The surface this binder covers belongs to an archaeal protein of the ribosomal L7Ae/L30e/S12e/Gadd45 family. It combines a greasy loop, a short stretch of strand and the exposed, partly basic face of a helix, with a second helix at the edge.

Target sequence: MPKNQIDSVSGEIKKLLKSKRLIIGTQRTLKGLKEGKLQRVYVSSNCPASVRQDIAHYVRIHPVEIVEMEQPNEDVGVLCKKPFLISVLGLLKEGTA

The binder is a nanobody of 118 residues, numbered sequentially along the chain, not by an antibody scheme.

Starting binder: QVQLQESGGGLVQAGGSLRLSCAGSGRTFSKSQDAWFRQAPGKEREFVSSIYLDVRGTVYRDSVKGRFTIARDNAANAVYLQMNSLKPEDTAVYYCAAYDEFEDEVYWGQGTQVTVSS

Predicted structure:
């Protein structure tokens, strides 16, 4: 992977963390997905299979772009400044925040 | 304010078992991730295990897989860590933690000491 592409995804997340539109965590993201409130979902490289299956299920109901991150959930946690492993992030549609 | 309290720590010989409990007050249990961390003297706090409510997923640090089991009892408002086949390297202060994804807040317990003698 080109370094700029990897940095671009991480850079995008860092910018979005400053906004109120980025949802952090599996439970809140799945809720937003079920409710059709998301425009994008980011998944860590080691996101658990059961979580990926739930995301795929709801994306069939409410189509949403899925971005596969190169970072494992340990690194996504660090990126989000959380001591927790973060497997999933969600970007809210405009006007839902 | 969310408050977490660990219990169940103590001294145990290698190969033994302990069960840690984390009681919570003031939290919306259905809206949080729950986790156990540990910190040995002179080391940074490290992840041990976590449990996801809505997806029934569990995650374990590699060094504890197959030996430790995290469980959540919503009726008891508690999270447990069953620790089997304990080793001296498991000696640490164990902390329970909760991440409220909806409030975007992390809550920590005060910790409980686990000491595994060889």
């Amino acid at each position: 992977m080109p370094k700029n592409q990897i940095d671009s995804v991480s850079g995008e997340i860092k910018k979005l963390l400053k906004s109120k539109r980025l949802i952090i965590g599996t439970q809140r993201t799945l809720k937003g997905l079920k409710e059709g409130k998301l425009q994008r979902v980011y998944v860590s490289s080691n996101c658990p299979a059961s979580v990926r299956q739930d995301i795929a299920h709801y994306v069939r109901i409410h189509p949403v772009e899925i971005v596969e991150m190169e970072q494992p959930n340990e690194d996504v946690g660090v990126l989000c400044k959380k001591p927790f492993l973060i497997s999933v992030l969600g970007l809210l549609k405009e006007g839902t925040a | 304010q969310v408050q977490l309290q660990e219990s169940g720590g103590g001294l145990v010989q290698a190969g033994g078992s302990l069960r840690l409990s984390c009681a919570g007050s003031g939290r919306t249990f259905s809206k949080s991730q729950d986790a156990w961390f540990r910190q040995a003297p002179g080391k940074e706090r490290e992840f041990v295990s976590s449990i996801y409510l809505d997806v029934r997923g569990t995650v374990y640090r590699d060094s504890v897989k197959g030996r430790f089991t995290i469980a959540r009892d919503n009726a008891a408002n508690a999270v447990y860590l069953q620790m089997n086949s304990l080793k001296p390297e498991d000696t640490a202060v164990y902390y329970c933690a909760a991440y409220d994804e909806f409030e975007d807040e992390v809550y920590w317990g005060q910790g409980t000491q686990v000491t595994v003698s060889s």

On the target, the loop runs from Lys82 to Ser87, with Phe84 at its center. Beside it lie Ile24, Gly25 and the helix carrying Thr26, Gln27, Arg28 and Lys31; Pro48 and Ser50 mark the far edge. The binder's CDR3 does most of the work. Its Tyr99 rests on Ile24, Lys82 and Phe84, its Phe102 covers Arg28 and Lys31, its Glu101 hydrogen-bonds to the backbone of Thr26, Gln27 and Arg28, and its Asp104 forms a salt bridge with Lys82. From CDR2, Tyr52 meets Thr26 and Val59 meets Leu85.

Every structure and every outcome here is computed; none of these binders has been made or tested, so effects on binding are predictions. The incumbent is the best design so far, at first the starting binder.

### Candidate 1: D54T + F102D

D54T + F102D is predicted to underperform the incumbent by a wide margin. In CDR2, Asp54 has no steady contact, and Thr54 only grazes the target's Gln27. In CDR3, Phe102 lies across Arg28 and Lys31, whereas Asp102 keeps just a light touch on Arg28. The lost aromatic surface probably matters, although this pair cannot separate the two mutations. The incumbent stays.

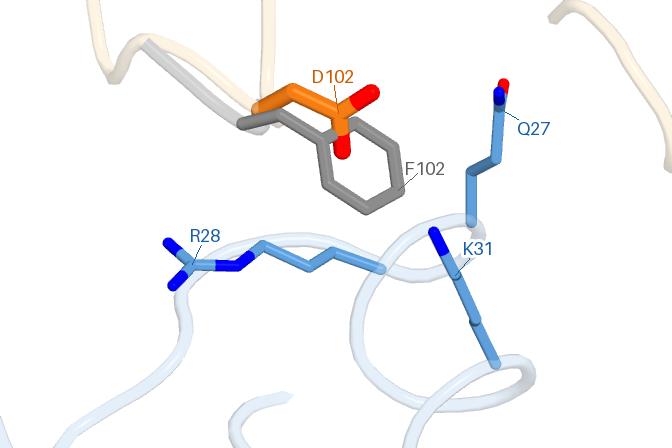
F102D beside target residues Gln27, Arg28 and Lys31 (blue), with the old side chain gray and the new one orange. In every panel, a dashed line is a polar contact in that particular model; the description keeps to bonds found in a majority of the models.

### Candidate 2: Y52L + Y99F

When introduced into this binder, Y52L + Y99F is predicted to improve binding to the target. Leu52, in CDR2, keeps the contact with Thr26 that Tyr52 made. Phe99, in CDR3, holds Ile24, Lys82 and Phe84 and adds Ile86. Losing a polar hydroxyl plausibly suits this largely hydrophobic patch, but the mutations arrive together and share the credit. Both are carried forward in the new incumbent.

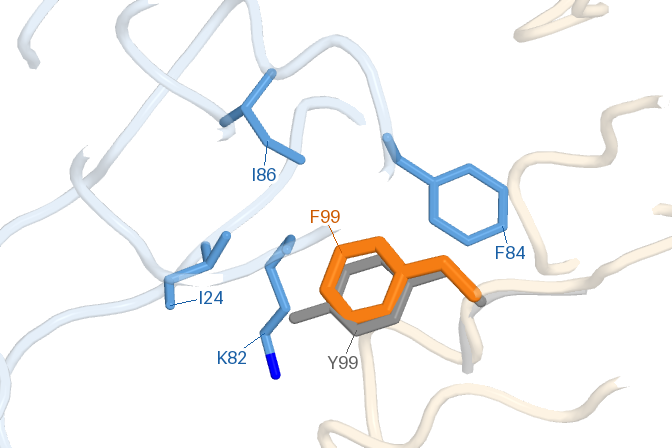
Y99F among target residues Ile24, Lys82, Phe84 and Ile86.

### Candidate 3: L53D + V59I + A97G + D104N

The L53D + V59I + A97G + D104N variant's engagement with the target likely remains steady. In CDR2, Asp53 gives up Leu53's contact with Gln27, while Ile59 keeps Leu85 and reaches Pro48. In CDR3, Gly97 has less hold on Phe84 than Ala97, and Asn104 replaces the salt bridge to Lys82 with a hydrogen bond. Elsewhere, the binder's Phe37 and Trp108 gain contact with Phe84, and the backbone of Leu52 hydrogen-bonds to Gln27. Gains and losses may simply offset each other. None of the four is carried forward.

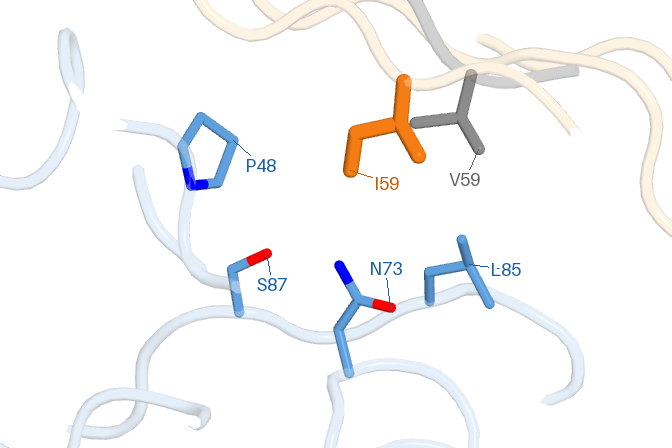
V59I near target residues Pro48, Asn73, Leu85 and Ser87.

### Candidate 4: F102D

F102D is predicted to fall far short of the incumbent. Here the mutation stands alone. Phe102 spreads over the target's Gln27, Arg28 and Lys31; Asp102 merely brushes Arg28, even though neighboring Glu101 gains a contact there. An acid might seem a natural partner for two basic residues, but its charge apparently does not repay the loss of a broad aromatic side chain. Phe102 remains.

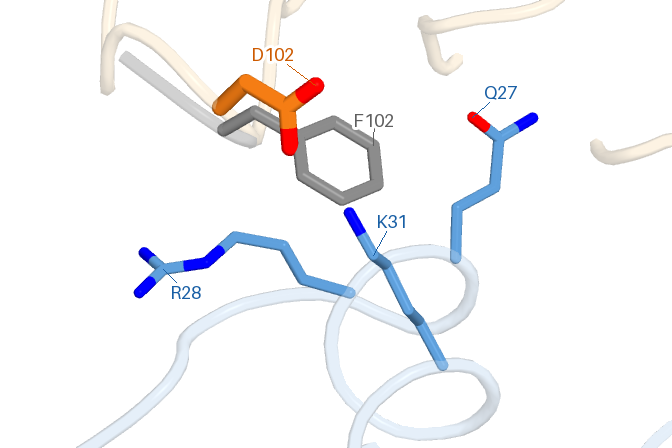
F102D, tested alone, beside target residues Gln27, Arg28 and Lys31.

### Candidate 5: F99W

When introduced into this binder, F99W is predicted to impair binding to the target. Trp99 still meets Ile24, Phe84 and Ile86, but exchanges Lys82 for Gly25. Both side chains are aromatic, so the larger size of tryptophan is the likelier problem at this CDR3 position. The incumbent keeps Phe99.

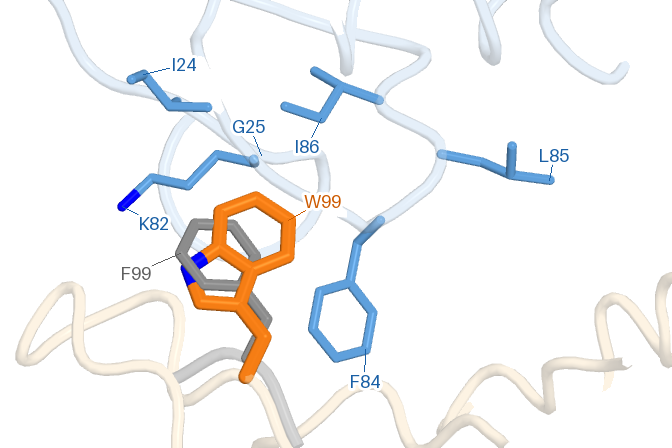
F99W among target residues Ile24, Gly25, Lys82, Phe84, Leu85 and Ile86.

### Candidate 6: V59L + F102E

The V59L + F102E variant's engagement with the target likely fades, and heavily. In the incumbent, Val59 touches Leu85 and Phe102 covers Gln27, Arg28 and Lys31. The model of the variant is too uncertain to show what replaces these contacts. Glu102, like Asp102 before it, brings negative charge but no aromatic surface, which may explain much of the loss; the share due to Leu59 is unknown. Neither mutation is kept.

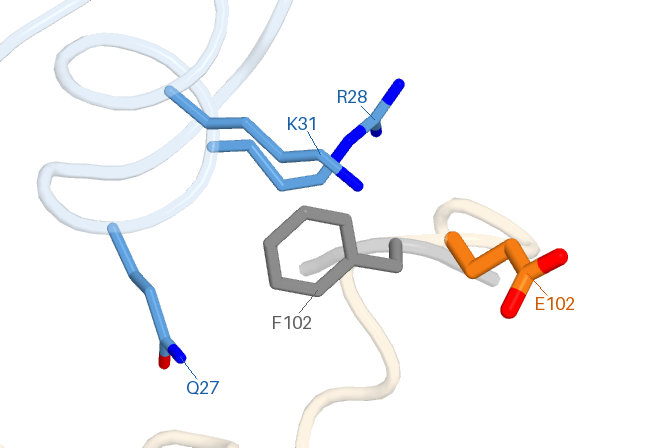
F102E beside target residues Gln27, Arg28 and Lys31.

### Candidate 7: T28I + S30G + L53G + F99Y

T28I + S30G + L53G + F99Y is predicted to underperform the incumbent. In CDR1, residue 28 stays clear of the target and residue 30 still grazes Gln27, while the backbone of the binder's Lys31 gains a hydrogen bond to Gln27. In CDR2, Gly53 loosens Leu53's contact with that same glutamine. In CDR3, Tyr99 loses Ile86. The returning hydroxyl may be unwelcome in the hydrophobic patch, though four mutations share the result. The incumbent is unchanged.

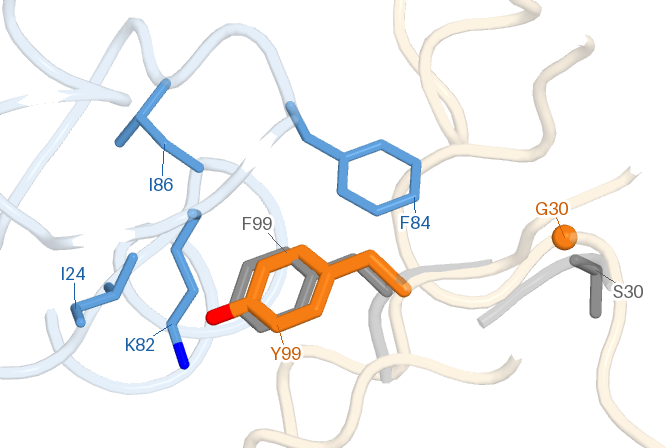
F99Y and S30G, with target residues Ile24, Lys82, Phe84 and Ile86.

### Candidate 8: D34F + L52M

When introduced into this binder, D34F + L52M is predicted to impair binding to the target severely. Position 34, in CDR1, only skims Phe84 with either side chain. Position 52, in CDR2, moves its contact from Thr26 to Val51. These modest changes do not explain so large a loss, nor show which mutation causes it. Asp34 and Leu52 stay.

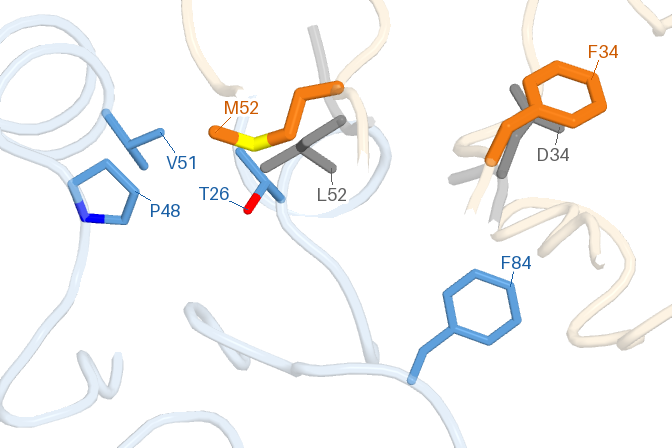
L52M and D34F, with target residues Thr26, Pro48, Val51 and Phe84.

### Candidate 9: A35S + S50L + F99Y + E101V

The A35S + S50L + F99Y + E101V variant's engagement with the target likely fades to a large degree. In the incumbent, Ala35 and Phe99 contact Phe84, Ser50 lightly touches Leu85, and the side chain of Glu101 hydrogen-bonds to the backbone of Thr26, Gln27 and Arg28. No trustworthy arrangement emerges for the variant. Valine's side chain cannot form hydrogen bonds, so E101V is a plausible contributor, not an isolated cause. All four are dropped.

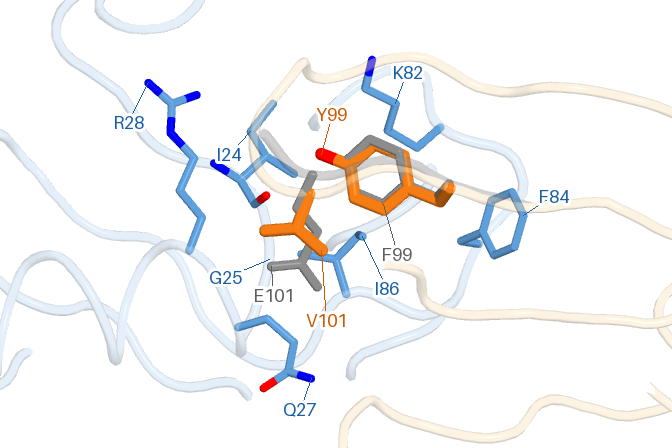
E101V and F99Y, with the variant laid onto the earlier design's pose near target residues Gly25, Gln27, Arg28 and Phe84.

### Candidate 10: K31S + G57D + V59F + A98V

K31S + G57D + V59F + A98V is predicted to outperform the incumbent. In CDR1, Ser31 begins to graze Gln27. In CDR2, Asp57 contacts Pro48 and hydrogen-bonds to Ser50, where Gly57 had no steady contact, and Phe59 retains Leu85 while extending to Pro48. Val98, in CDR3, touches Phe84 as lightly as Ala98 did. Phe59's larger hydrophobic surface likely suits proline and leucine, but the gain belongs to the group. All four are carried forward.

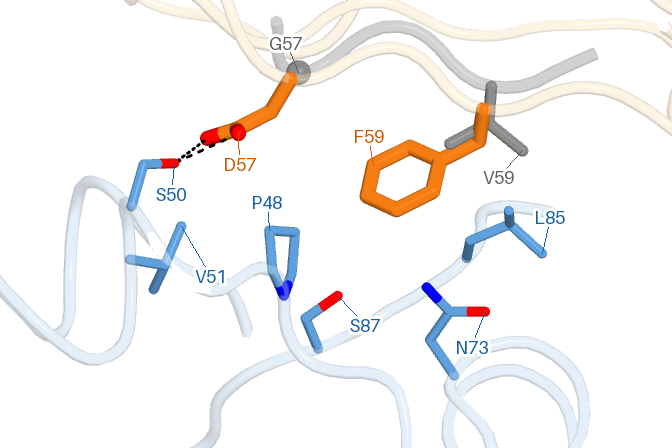
V59F and G57D near target residues Pro48, Ser50, Val51, Asn73, Leu85 and Ser87.

### Candidate 11: F59V + F99K

When introduced into this binder, F59V + F99K is predicted to impair binding to the target badly. Phe59 contacts Pro48 and Leu85; Phe99 contacts Ile24, Lys82, Phe84 and Ile86. The variant's own contacts cannot be read with confidence. Val59 served in earlier incumbents, so suspicion falls on Lys99, whose positive charge would sit in a hydrophobic patch close to the target's Lys82. Both phenylalanines remain.

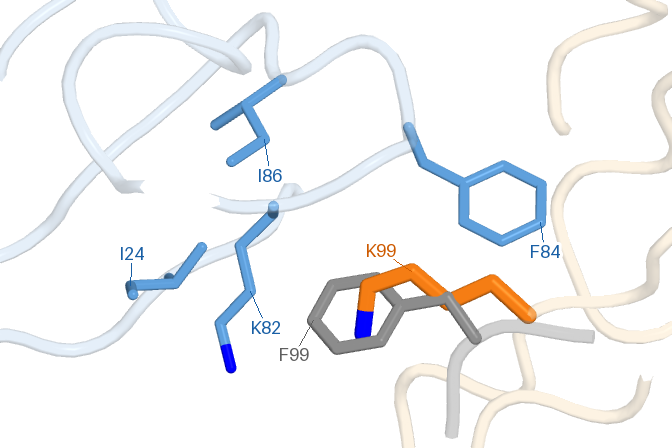
F99K among target residues Ile24, Lys82, Phe84 and Ile86.

### Candidate 12: S50Y

The S50Y variant's engagement with the target likely fades. Ser50, in CDR2, barely reaches Leu85. Tyr50 gains contact with Phe84 and Leu85, and its side chain hydrogen-bonds to the backbone of Leu85. Meanwhile the binder's Gln33 loses its own hydrogen bond to that backbone. The added bulk may displace a partner that already works, so new contacts need not mean a net gain. Ser50 stays.

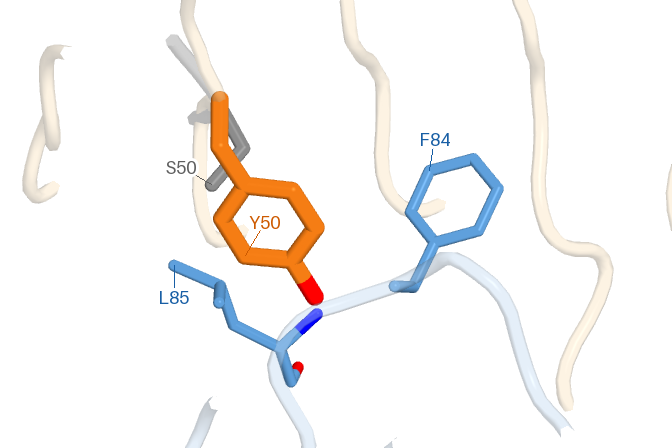
S50Y beside target residues Phe84 and Leu85.

### Candidate 13: A97S + F99W

A97S + F99W is predicted to underperform the incumbent. Ser97 keeps Ala97's contact with Phe84. Trp99 again trades Lys82 for Gly25, and the binder's Val106 loses Pro83. The result agrees with F99W tested alone, where size is the likely fault; whether Ser97 adds any harm is unclear. Neither mutation is adopted.

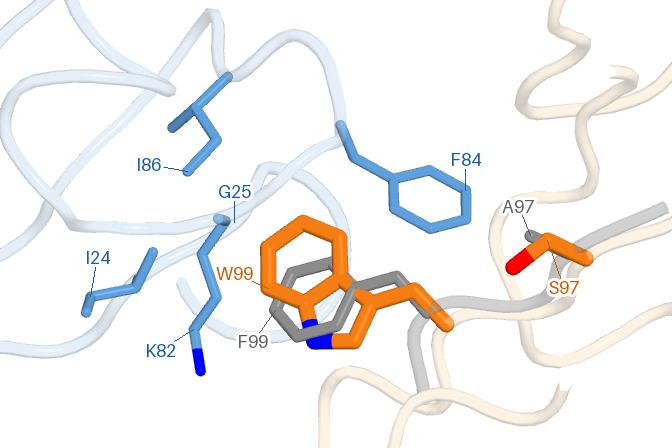
F99W and A97S, with target residues Ile24, Gly25, Lys82, Phe84 and Ile86.

### Candidate 14: S31N + Q33F + L53S + E101T

When introduced into this binder, S31N + Q33F + L53S + E101T is predicted to impair binding to the target by a large amount. The incumbent's Ser31 and Leu53 both meet Gln27, Gln33 contacts Phe84 and hydrogen-bonds to the backbone of Leu85, and Glu101 binds the helix backbone at Thr26, Gln27 and Arg28. What the variant does instead is not reliably modelled. Threonine is shorter than glutamate and uncharged, so it may not replace Glu101, but the blame cannot be divided. The incumbent holds.

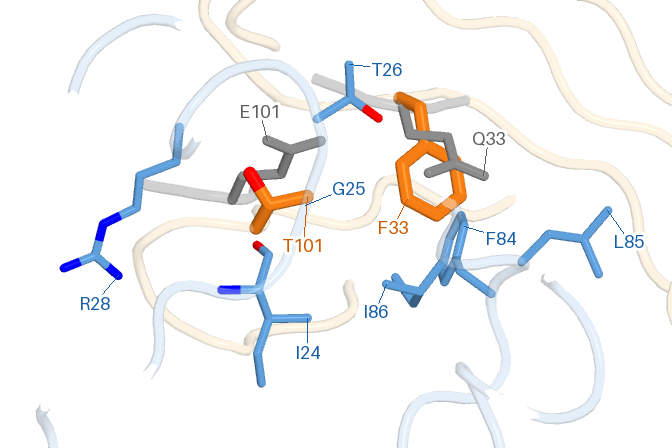
E101T and Q33F, with the variant laid onto the earlier design's pose near target residues Thr26, Arg28, Phe84 and Leu85.

### Candidate 15: S31N + V98N + E101W + F102Y

The S31N + V98N + E101W + F102Y variant's engagement with the target likely fades sharply. Ser31 and Val98 make only light contacts, with Gln27 and Phe84 respectively, whereas Glu101 and Phe102 anchor the binder along the helix from Gln27 to Lys31. The predicted complex is too unsure to reveal new contacts. Tryptophan lacks glutamate's negative charge, a likely handicap at 101; Tyr102 at least remains aromatic, and its own effect is hidden. Nothing is carried forward.

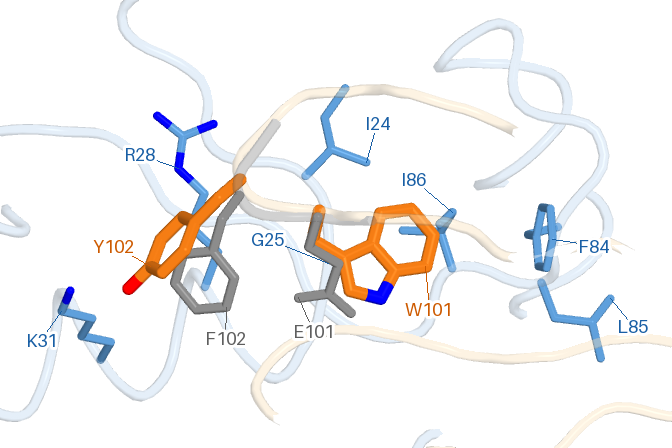
E101W and F102Y, with the variant laid onto the earlier design's pose near target residues Gly25, Arg28, Lys31 and Phe84.

### Candidate 16: V55T

V55T is predicted to outperform the incumbent. Val55, in CDR2, has no steady contact, while Thr55 lightly touches the target's Gln27, Leu30 and Asp54. Threonine's small side chain, part polar and part hydrophobic, plausibly suits this mixed neighborhood. The mutation is alone, so the predicted gain is its own. Thr55 joins the incumbent.

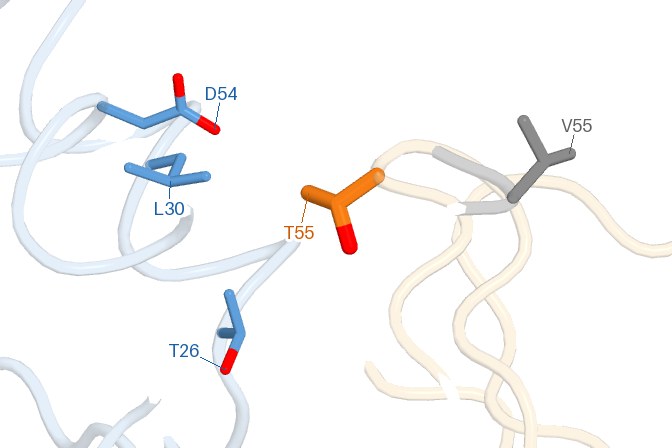
V55T near target residues Thr26, Leu30 and Asp54, with the old binder laid onto the new pose.

### Candidate 17: S32D + D57E + F102Y + D104W

When introduced into this binder, S32D + D57E + F102Y + D104W is predicted to impair binding to the target greatly. The incumbent's Ser32 makes a backbone hydrogen bond to Gln27, Asp57 hydrogen-bonds to Ser50, Phe102 covers Arg28 and Lys31, and Asp104 pairs with Lys82. No dependable contacts can be assigned to the replacements. Uncharged Trp104 cannot form that salt bridge, a probable cost, though the other three mutations may contribute. All are set aside.

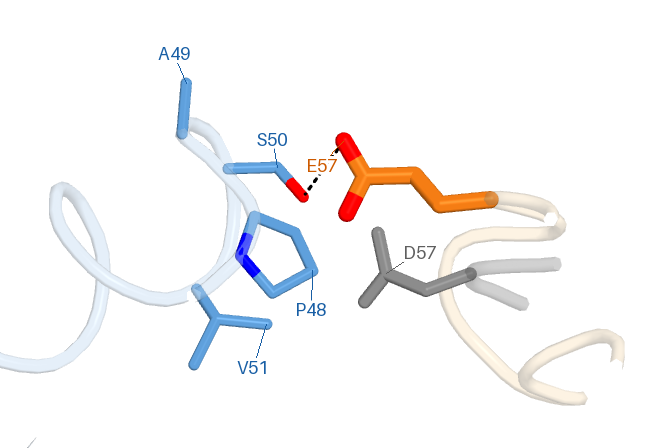
D57E near target residues Pro48, Ala49, Ser50 and Val51.

### Candidate 18: L52Q + F59L + A97Y + F99M

The L52Q + F59L + A97Y + F99M variant's engagement with the target likely fades, again by a wide margin. It alters four residues that touch the target: Leu52 at Thr26, Phe59 at Pro48 and Leu85, Ala97 at Phe84, and Phe99 across Ile24, Lys82, Phe84 and Ile86. The variant's placement is too doubtful to interpret. Met99 is hydrophobic but not aromatic, which may weaken the central contact; no single mutation can be blamed. The incumbent stands.

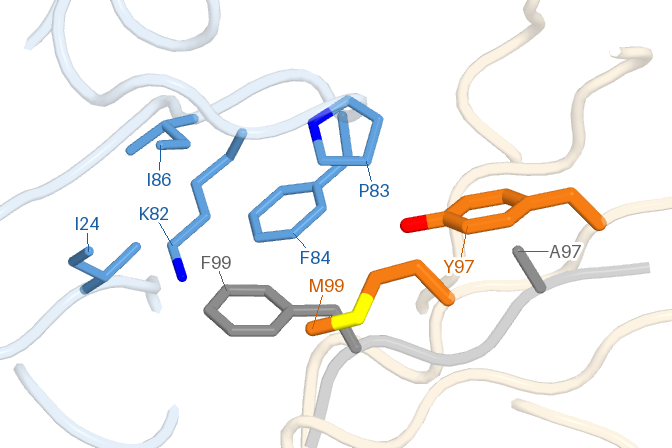
F99M and A97Y, with target residues Ile24, Lys82, Pro83, Phe84 and Ile86.

### The best design

The V55T design is the overall best, predicted to be far better than the starting binder. It carries K31S, Y52L, V55T, G57D, V59F, A98V and Y99F.

Final binder: QVQLQESGGGLVQAGGSLRLSCAGSGRTFSSSQDAWFRQAPGKEREFVSSILLDTRDTFYRDSVKGRFTIARDNAANAVYLQMNSLKPEDTAVYYCAVFDEFEDEVYWGQGTQVTVSS

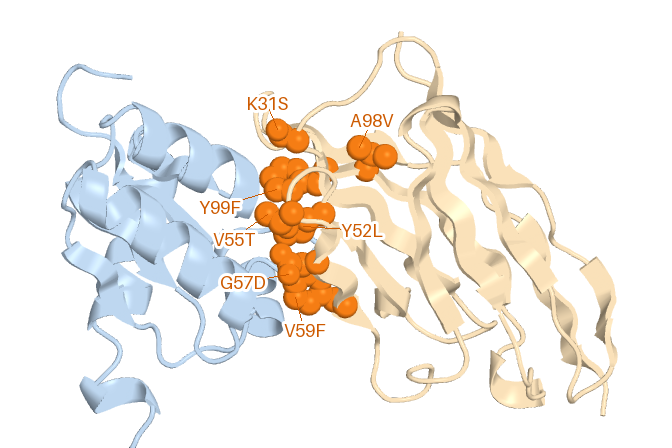
The whole final complex, with the target pale blue, the binder pale orange and the side chains that differ from the start shown as orange spheres.

### What this target wants from a binder

The predictions favor a hydrophobic, aromatic center with polar anchors around it. Position 99 wants phenylalanine against Ile24, Lys82, Phe84 and Ile86. Tryptophan is worse even alone, and tyrosine, lysine and methionine appear only in losing combinations. Position 102 also wants phenylalanine, over Arg28 and Lys31: aspartate alone is a large loss, while tyrosine remains unresolved.

Glutamate at 101 deserves keeping for its hydrogen bonds to the helix backbone, though its replacements were never tested alone. Aspartate at 104 suits Lys82; asparagine is tolerated in one mixed set.

In CDR2, threonine at 55 has the clearest support. Phenylalanine at 59 and aspartate at 57 fit the Pro48 and Ser50 edge, but their benefit is shared. Leucine at 52 is likewise supported only in company. Position 50 is best left small, since tyrosine there is predicted to cost binding despite its new contacts. Above all, the predictions advise against trading the aromatic surface at 102 for acidic charge, or adding bulk at 99.